The starting design is a 65-residue, three-helix minibinder that lies across a largely helical face of its target, a USP8 dimerisation domain-containing protein from Amniota.

Target: MPAVASVPKELYLCTSLKDLNKKTEIKAEKTSTKNYVQSALKIFKAAEECRLDRDEEKAYVLYMKYVTVYNLIKKRPDFKQQQDYFHSILGPTNIKKAIEEAERLSESLKLRYV

Starting binder: SDSASVAELFELLQAGDNAAILRIVRRSVENDDDDVELDEEELALADELINALISETADEFESKQ

Here is the predicted structure of the unmutated complex.
């Protein structure tokens, strides 16, 4: 005859199933523009390291990723509102240098590939 | 007019047309006022592209150190 069934724990997380379901949603974390800018700076510094190591293929890829990421971050409204602040983190000449280096590396690599 | 859309950048990334991307970025840097306000869908696509580019780079460099 009946074993004593364990009772479920009393509800404690939420007041409705709709709210409980929200705890299982995968939601995109809204990354702040500052975090994007810091990540872009890491890409630029990695490109600089590869350039100094004479690794033109990696440097080219990293500079191209930097210029693309920079252009996308620039479109965010809070970037425009704080341009001086974000450019102080990036170094105000870095985007110009990245464009120039990507062009130079593209021409160098065209000559090196057969 | 002078500003490339996020969808246009996405298509150029898929095609690997880096020369076109460089022209777009150079123009954007030279024209501070060429960026238009993006709607929610454009911003979401831009965020997805940013995260993809950053994540791919982090994986490549953190796996070998």

All structures and binding effects here are computational predictions, with no experimental measurements behind them.

The binder's first helix rests on target Thr68, Leu72 and Lys75. Its second covers target Met64, Val67, Ile95 and Ile99, and its third runs from target Arg76 past Tyr36 and Ile43 to Leu62. This design is the initial reference, and every mutant is made from the reference of the moment. Mutations always refer to binder residues.

The first mutant combines Ile21→Ser, Val25→Asn and Arg26→Trp in the second helix. Ile21 touches target Met64, Val25 sits against target Val67, Asn71 and Ile99, and Arg26 forms a salt bridge with target Glu103. Predicted binding comes out far weaker than for the reference, and the binder cannot be placed reliably. Making two hydrophobic contacts polar while removing a charge pair probably undermines this helix's grip.

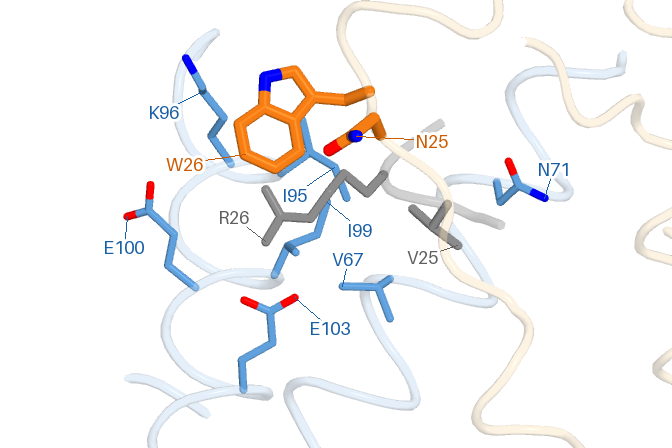
Arg26→Trp and Val25→Asn laid onto the earlier pose near target Val67, Asn71, Ile99 and Glu103, with old side chains gray, new ones orange and target residues blue. Here and below, any dashes link polar atoms that lie close in one sampled model; the description keeps to bonds found in a majority of the models.

Next come Asp35→Glu, at a loop residue lying against target Lys80, and Thr57→Ala, at a third-helix residue touching target Ile43. Carrying these, the binder forms a stronger predicted interaction, and this mutant becomes the reference. Glu35 makes a salt bridge with target Lys75 and Ala57 keeps the Ile43 contact, although binder Glu60 loses its bridge to target Lys65. Glutamate's longer reach or alanine's preference for helices could be responsible.

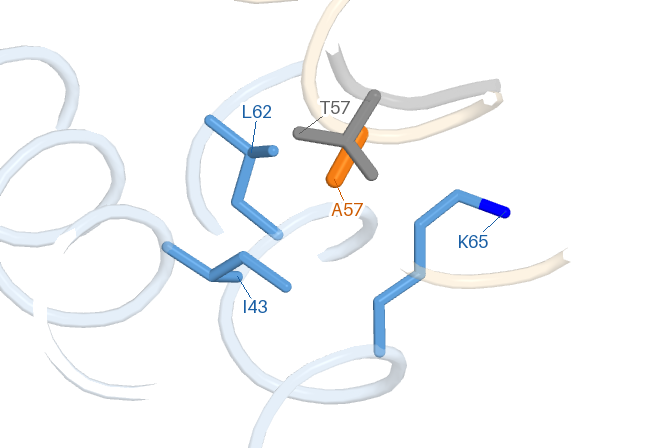
Thr57→Ala with target Ile43, Leu62 and Lys65.

Asp2→Met, Gln14→Arg and Glu62→Ile alter residues with no lasting target contact. This mutant should bind about as avidly as the reference. The replacements also stay clear of the target, which probably explains the indifference.

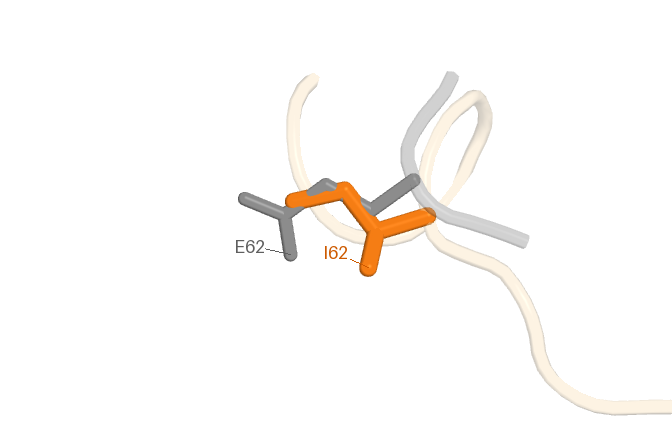
Glu62→Ile, with no target residue close enough to draw.

Another mutant has Ser28→Ala, Asn51→Ser and Lys64→Asn. Ser28 hydrogen-bonds to target Asn71 and Lys74, Asn51 does so to target Tyr36, and Lys64 brushes target Glu49 and Lys58. Predicted binding is on par with the reference. Ala28 retains only the backbone bond to Lys74, Ser51 hardly reaches Tyr36, and Asn64 hydrogen-bonds to Lys58. The salt bridge from binder Glu35 also disappears. The lost polar contacts may be worth little, or the new one may compensate.

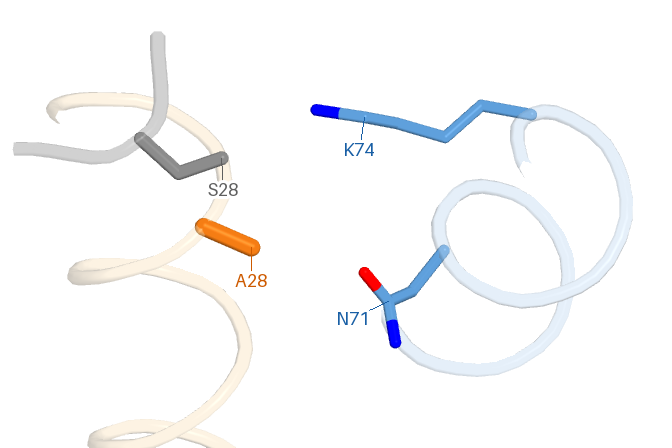
Ser28→Ala with target Asn71 and Lys74.

Now take Val29→Phe, Asp47→Phe and Phe61→Ala. Val29 touches target Ile95, Asp47 lies against target Tyr36 and pairs with Arg76, and Phe61 currently covers target Ile43 and Ala46. With these in place, predicted binding falls sharply, and no dependable pose emerges. Crowding at 29, a lost salt bridge at 47 and lost hydrophobic cover at 61 are all plausible causes.

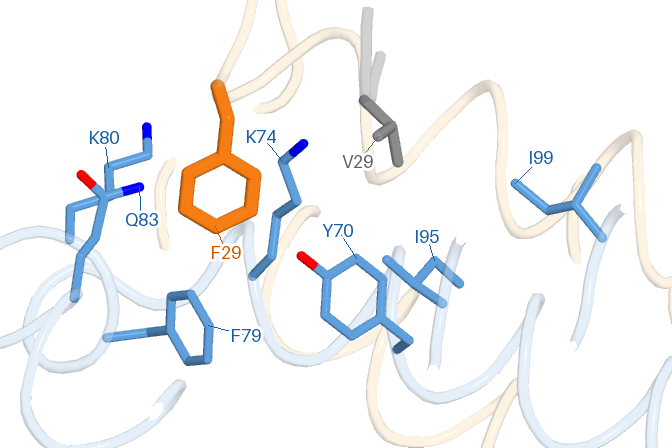
Val29→Phe laid onto the earlier pose near target Tyr70, Lys74, Phe79 and Ile95.

Asn51→Lys replaces the hydrogen-bond partner of target Tyr36, alongside Glu62→Ile off the interface. When you put both in, predicted affinity holds. Lys51 lies against the tyrosine without the hydrogen bond, which again looks dispensable.

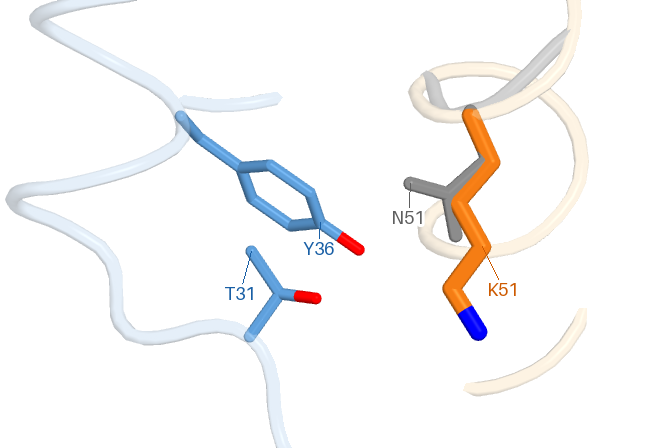
Asn51→Lys with target Thr31 and Tyr36.

Ala46→Arg, Asp47→Asn and Ala57→Asp all fall in the third helix. Ala46 grazes target Leu72, Asp47 engages target Tyr36 and Arg76, and Ala57 touches target Ile43. Computed binding comes out much weaker than for the reference. The binder shifts, Arg46 ends up near the like-charged target Lys75, and the Arg76 bridge and Ile43 contact vanish. Charge repulsion, a neutralised Asp47 and a carboxylate at a hydrophobic contact could each contribute.

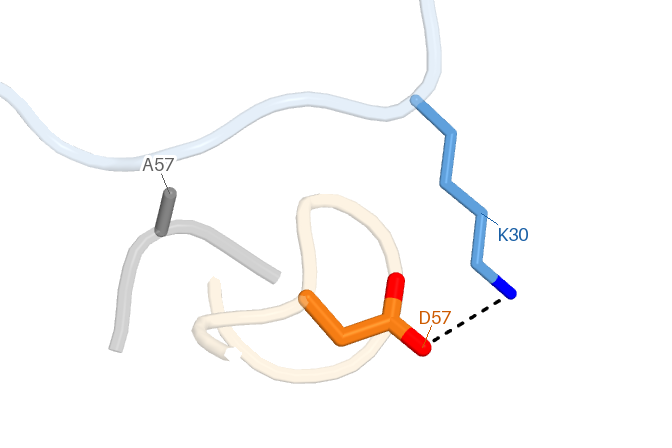
Ala57→Asp near target Lys30, with the old binder laid onto the new pose.

Ala58→Glu and Glu62→Ile change two residues that have no regular partner on the target. The predicted interaction matches that of the reference. Glu58 only skims target Ser39 and Ile62 remains unengaged, so both seem peripheral.

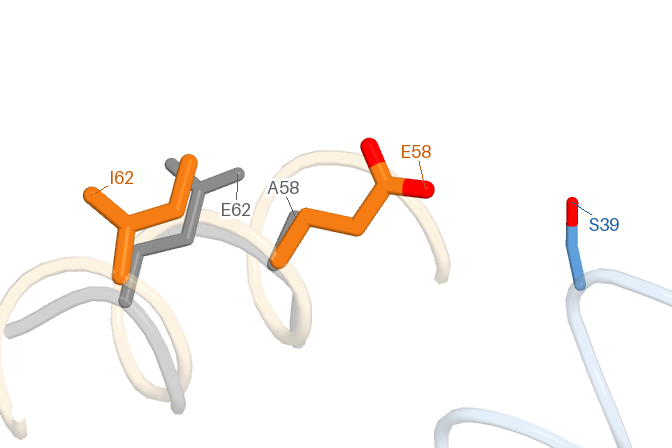
Glu62→Ile and Ala58→Glu with target Ser39.

The next mutant carries Phe10→Ala, Asp47→Pro and Lys64→Asn. Phe10 has no consistent target contact, Asp47 meets target Tyr36 and Arg76, and Lys64 is loosely near target Glu49 and Lys58. It should bind far less avidly than the reference. Pro47 scarcely reaches either partner, Asn64 rests on Lys58, and the binder loses contacts with target Asn71 and Lys75. Asn64 was tolerated earlier, so suspicion falls on proline, which removes the charge and disrupts helices, or on Ala10, which might loosen the binder's own fold.

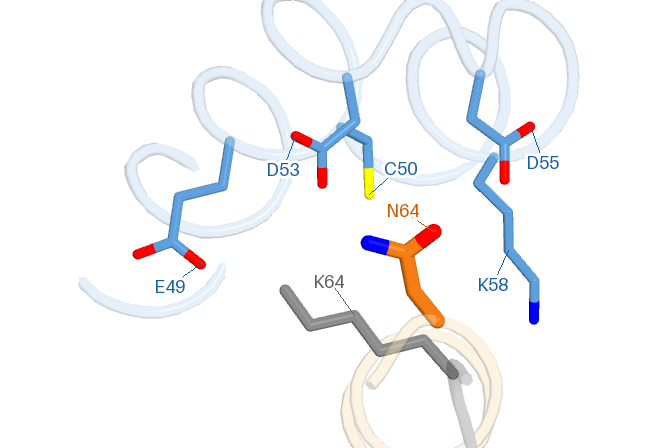
Lys64→Asn with target Glu49, Asp53, Asp55 and Lys58.

Gln14→Arg, away from the target, is then combined with Glu35→Asp and Glu56→Ser, where the glutamates form salt bridges with target Lys75 and Lys65 respectively. Modelled binding is on par with the reference. Asp35 just brushes target Lys80, while Ser56 hydrogen-bonds to Lys65. Neither bridge appears essential, which hints that Ala57 mattered in the earlier gain without proving it.

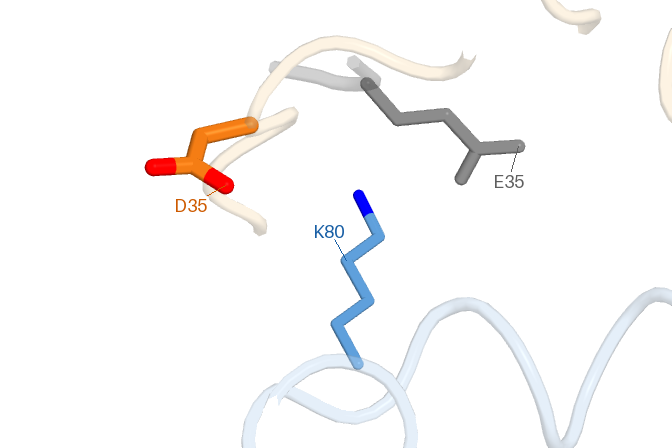
Glu35→Asp near target Lys80, with the old binder laid onto the new pose.

Asn51→Phe and Phe61→Leu affect the hydrogen bond to target Tyr36 and the cover over target Ile43 and Ala46. With these in place, predicted binding stays level. Phe51 finds no stable contact, and Leu61 keeps only target Ala46. A medium-sized hydrophobic side chain apparently suffices at 61.

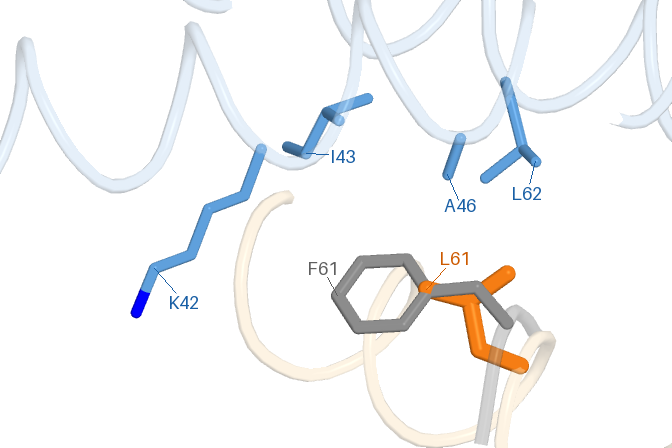
Phe61→Leu with target Lys42, Ile43, Ala46 and Leu62.

Then come Val36→Pro, Phe61→Tyr and Ser63→Gly. Loop residues Val36 and Ser63 lightly touch target Lys80 and Lys58 respectively, and Phe61 sits on target Ile43 and Ala46. When you introduce them, predicted affinity rises, making this the new reference. Pro36 forms a backbone hydrogen bond with Lys80, Tyr61 keeps the old contacts and adds target Leu62, and Gly63 leaves the target alone. Proline may steady the loop and tyrosine may cover the hydrophobic patch more fully, but their shares cannot be separated.

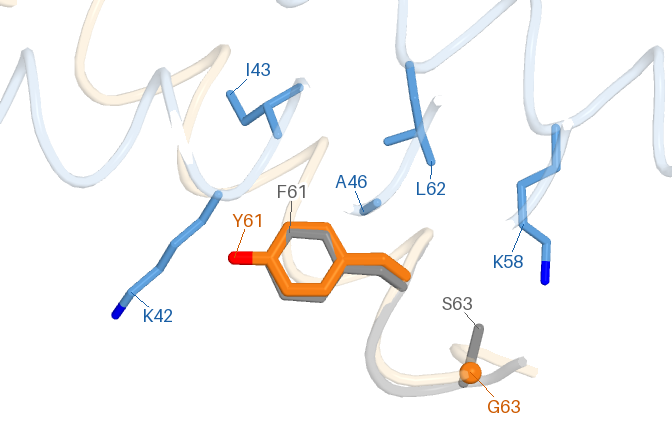
Phe61→Tyr and Ser63→Gly with target Ile43, Ala46, Lys58 and Leu62.

On that background, Asp2→Met and Ser3→Ala change the unengaged N-terminus, and Asn51→Lys replaces the residue bonded to target Tyr36. Predicted binding comes out about equal to the reference. The terminus stays free, Lys51 leans on Tyr36, and binder Asp47 picks up a hydrogen bond to that tyrosine, perhaps standing in for the asparagine.

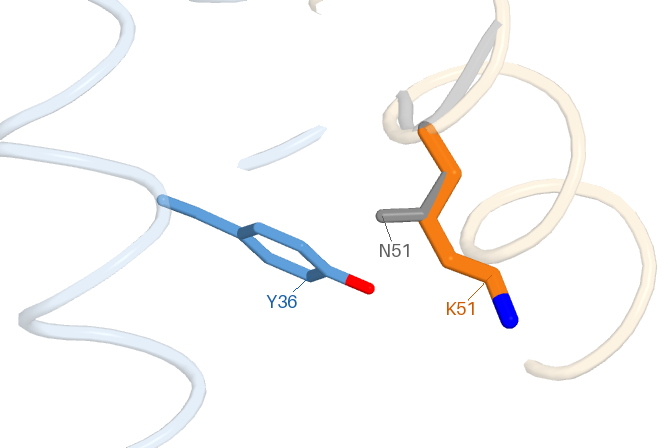
Asn51→Lys with target Tyr36.

Ser28→Ala with Asn51→Lys changes the side chains that hydrogen-bond to target Asn71, Lys74 and Tyr36. The computed interaction matches that of the reference. Ala28 preserves the backbone bond to Lys74, Lys51 still touches Tyr36, and binder Asp47 again bonds to it. The serine hydroxyl looks optional, possibly because water can satisfy its partners equally well.

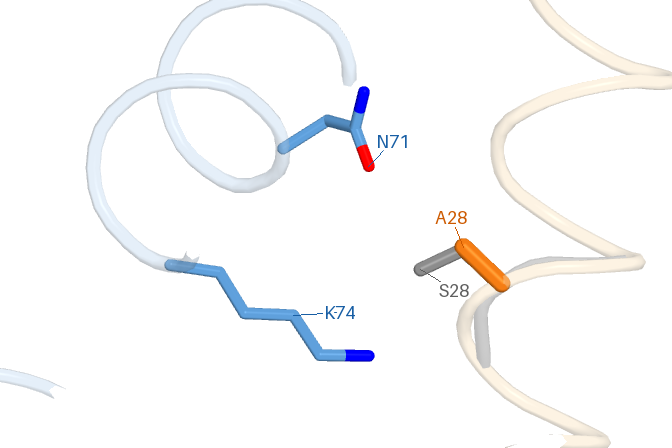
Ser28→Ala with target Asn71 and Lys74.

Asp34→Glu changes a loop residue without a target partner, and Glu56→Ser changes one paired with target Lys65. This mutant should bind about as avidly as the reference. Glu34 stays free and Ser56 hydrogen-bonds to the lysine, so a neutral polar partner seems adequate there.

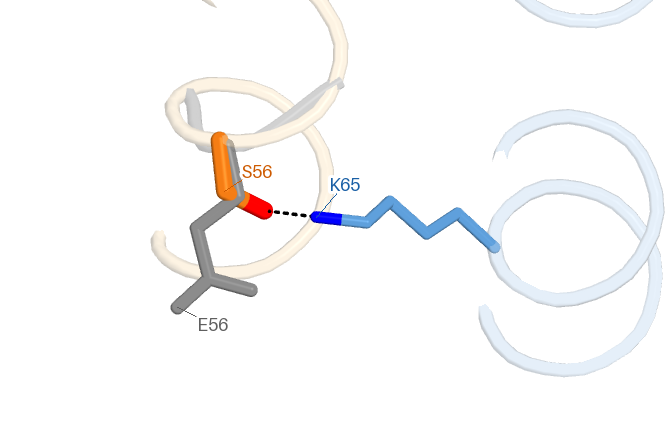
Glu56→Ser with target Lys65.

Glu40→Ala, Ala52→Gly and Ala58→Glu involve third-helix positions that make no persistent target contact. Predicted binding is on par with the reference. Only Glu58 approaches the target, grazing Ser39, and any cost of glycine to the helix does not show.

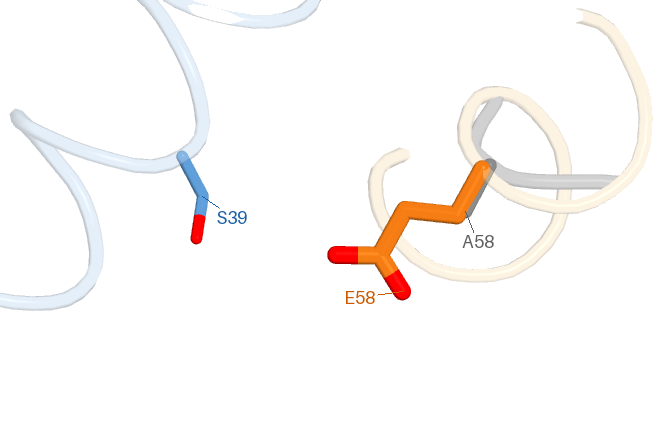
Ala58→Glu with target Ser39.

Ala46→Leu enlarges a residue that just reaches target Leu72, while Asn51→Lys replaces the partner of target Tyr36. With both in place, predicted binding stays level. Lys51 lies on Tyr36 and Leu46 meets target Leu72, Lys75 and Arg76, but binder Val6 and Leu38 lose touch with Lys75. The leucine seems to trade one set of contacts for another.

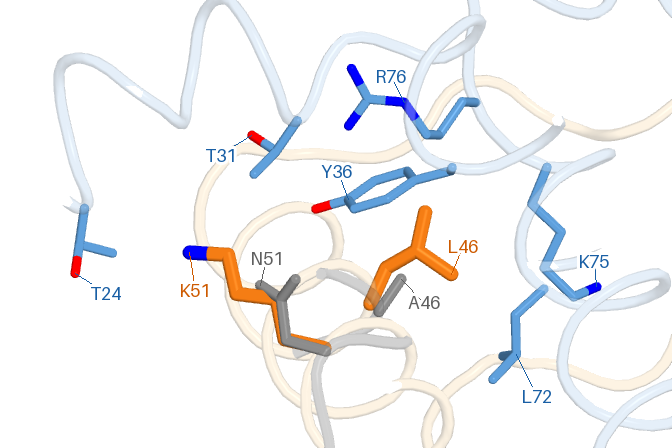
Ala46→Leu and Asn51→Lys with target Tyr36, Leu72, Lys75 and Arg76.

The best design overall carries Asp35→Glu, Val36→Pro, Thr57→Ala, Phe61→Tyr and Ser63→Gly. It is predicted to bind better than the start, with a confidently modelled interface.

Final binder: SDSASVAELFELLQAGDNAAILRIVRRSVENDDDEPELDEEELALADELINALISEAADEYEGKQ

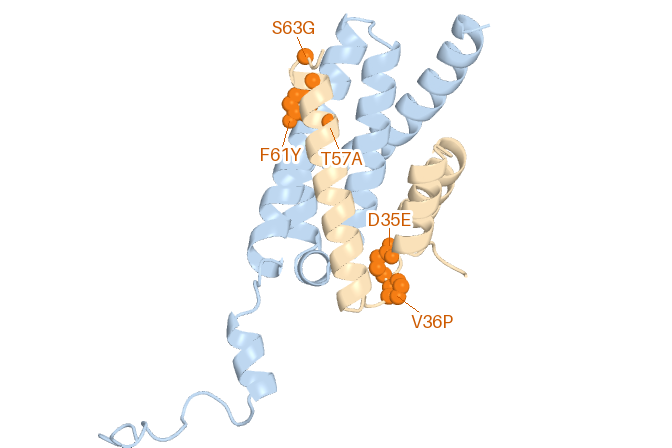
The final complex, with the target pale blue, the binder pale orange and side chains that differ from the start as orange spheres.

For this target, the predictions favor a broad hydrophobic contact bordered by complementary charges. Binder Ile21, Leu22, Val25 and Val29 supply aliphatic side chains for target Met64, Val67, Ile95 and Ile99. Binder Leu9, Leu13, Leu49, Ile50, Leu53 and Ile54 cover target Tyr36, Thr68, Val69, Leu72 and Ile73, though these six and Leu22 were never varied. Near target Ile43, the favored design has a small alanine at 57 and tyrosine at 61, where phenylalanine or leucine also serves. Its loop has Glu35 and Pro36 facing target Lys75 and Lys80.

The predictions also favor keeping binder Arg26 opposite target Glu103 and Asp47 opposite target Arg76. Every mutant lacking Asp47 does far worse, although each has other changes too. Binder positions 28, 51 and 56 tolerate the replacements tried, and extra contacts at 46 bring no predicted gain.

The changes to avoid, each seen only in combination, are polar residues at 21 and 25, bulky aromatics at 26 and 29, arginine at 46 beside target Lys75, loss of the acid at 47, aspartate at 57, and alanine in place of the large hydrophobic residues at 10 and 61.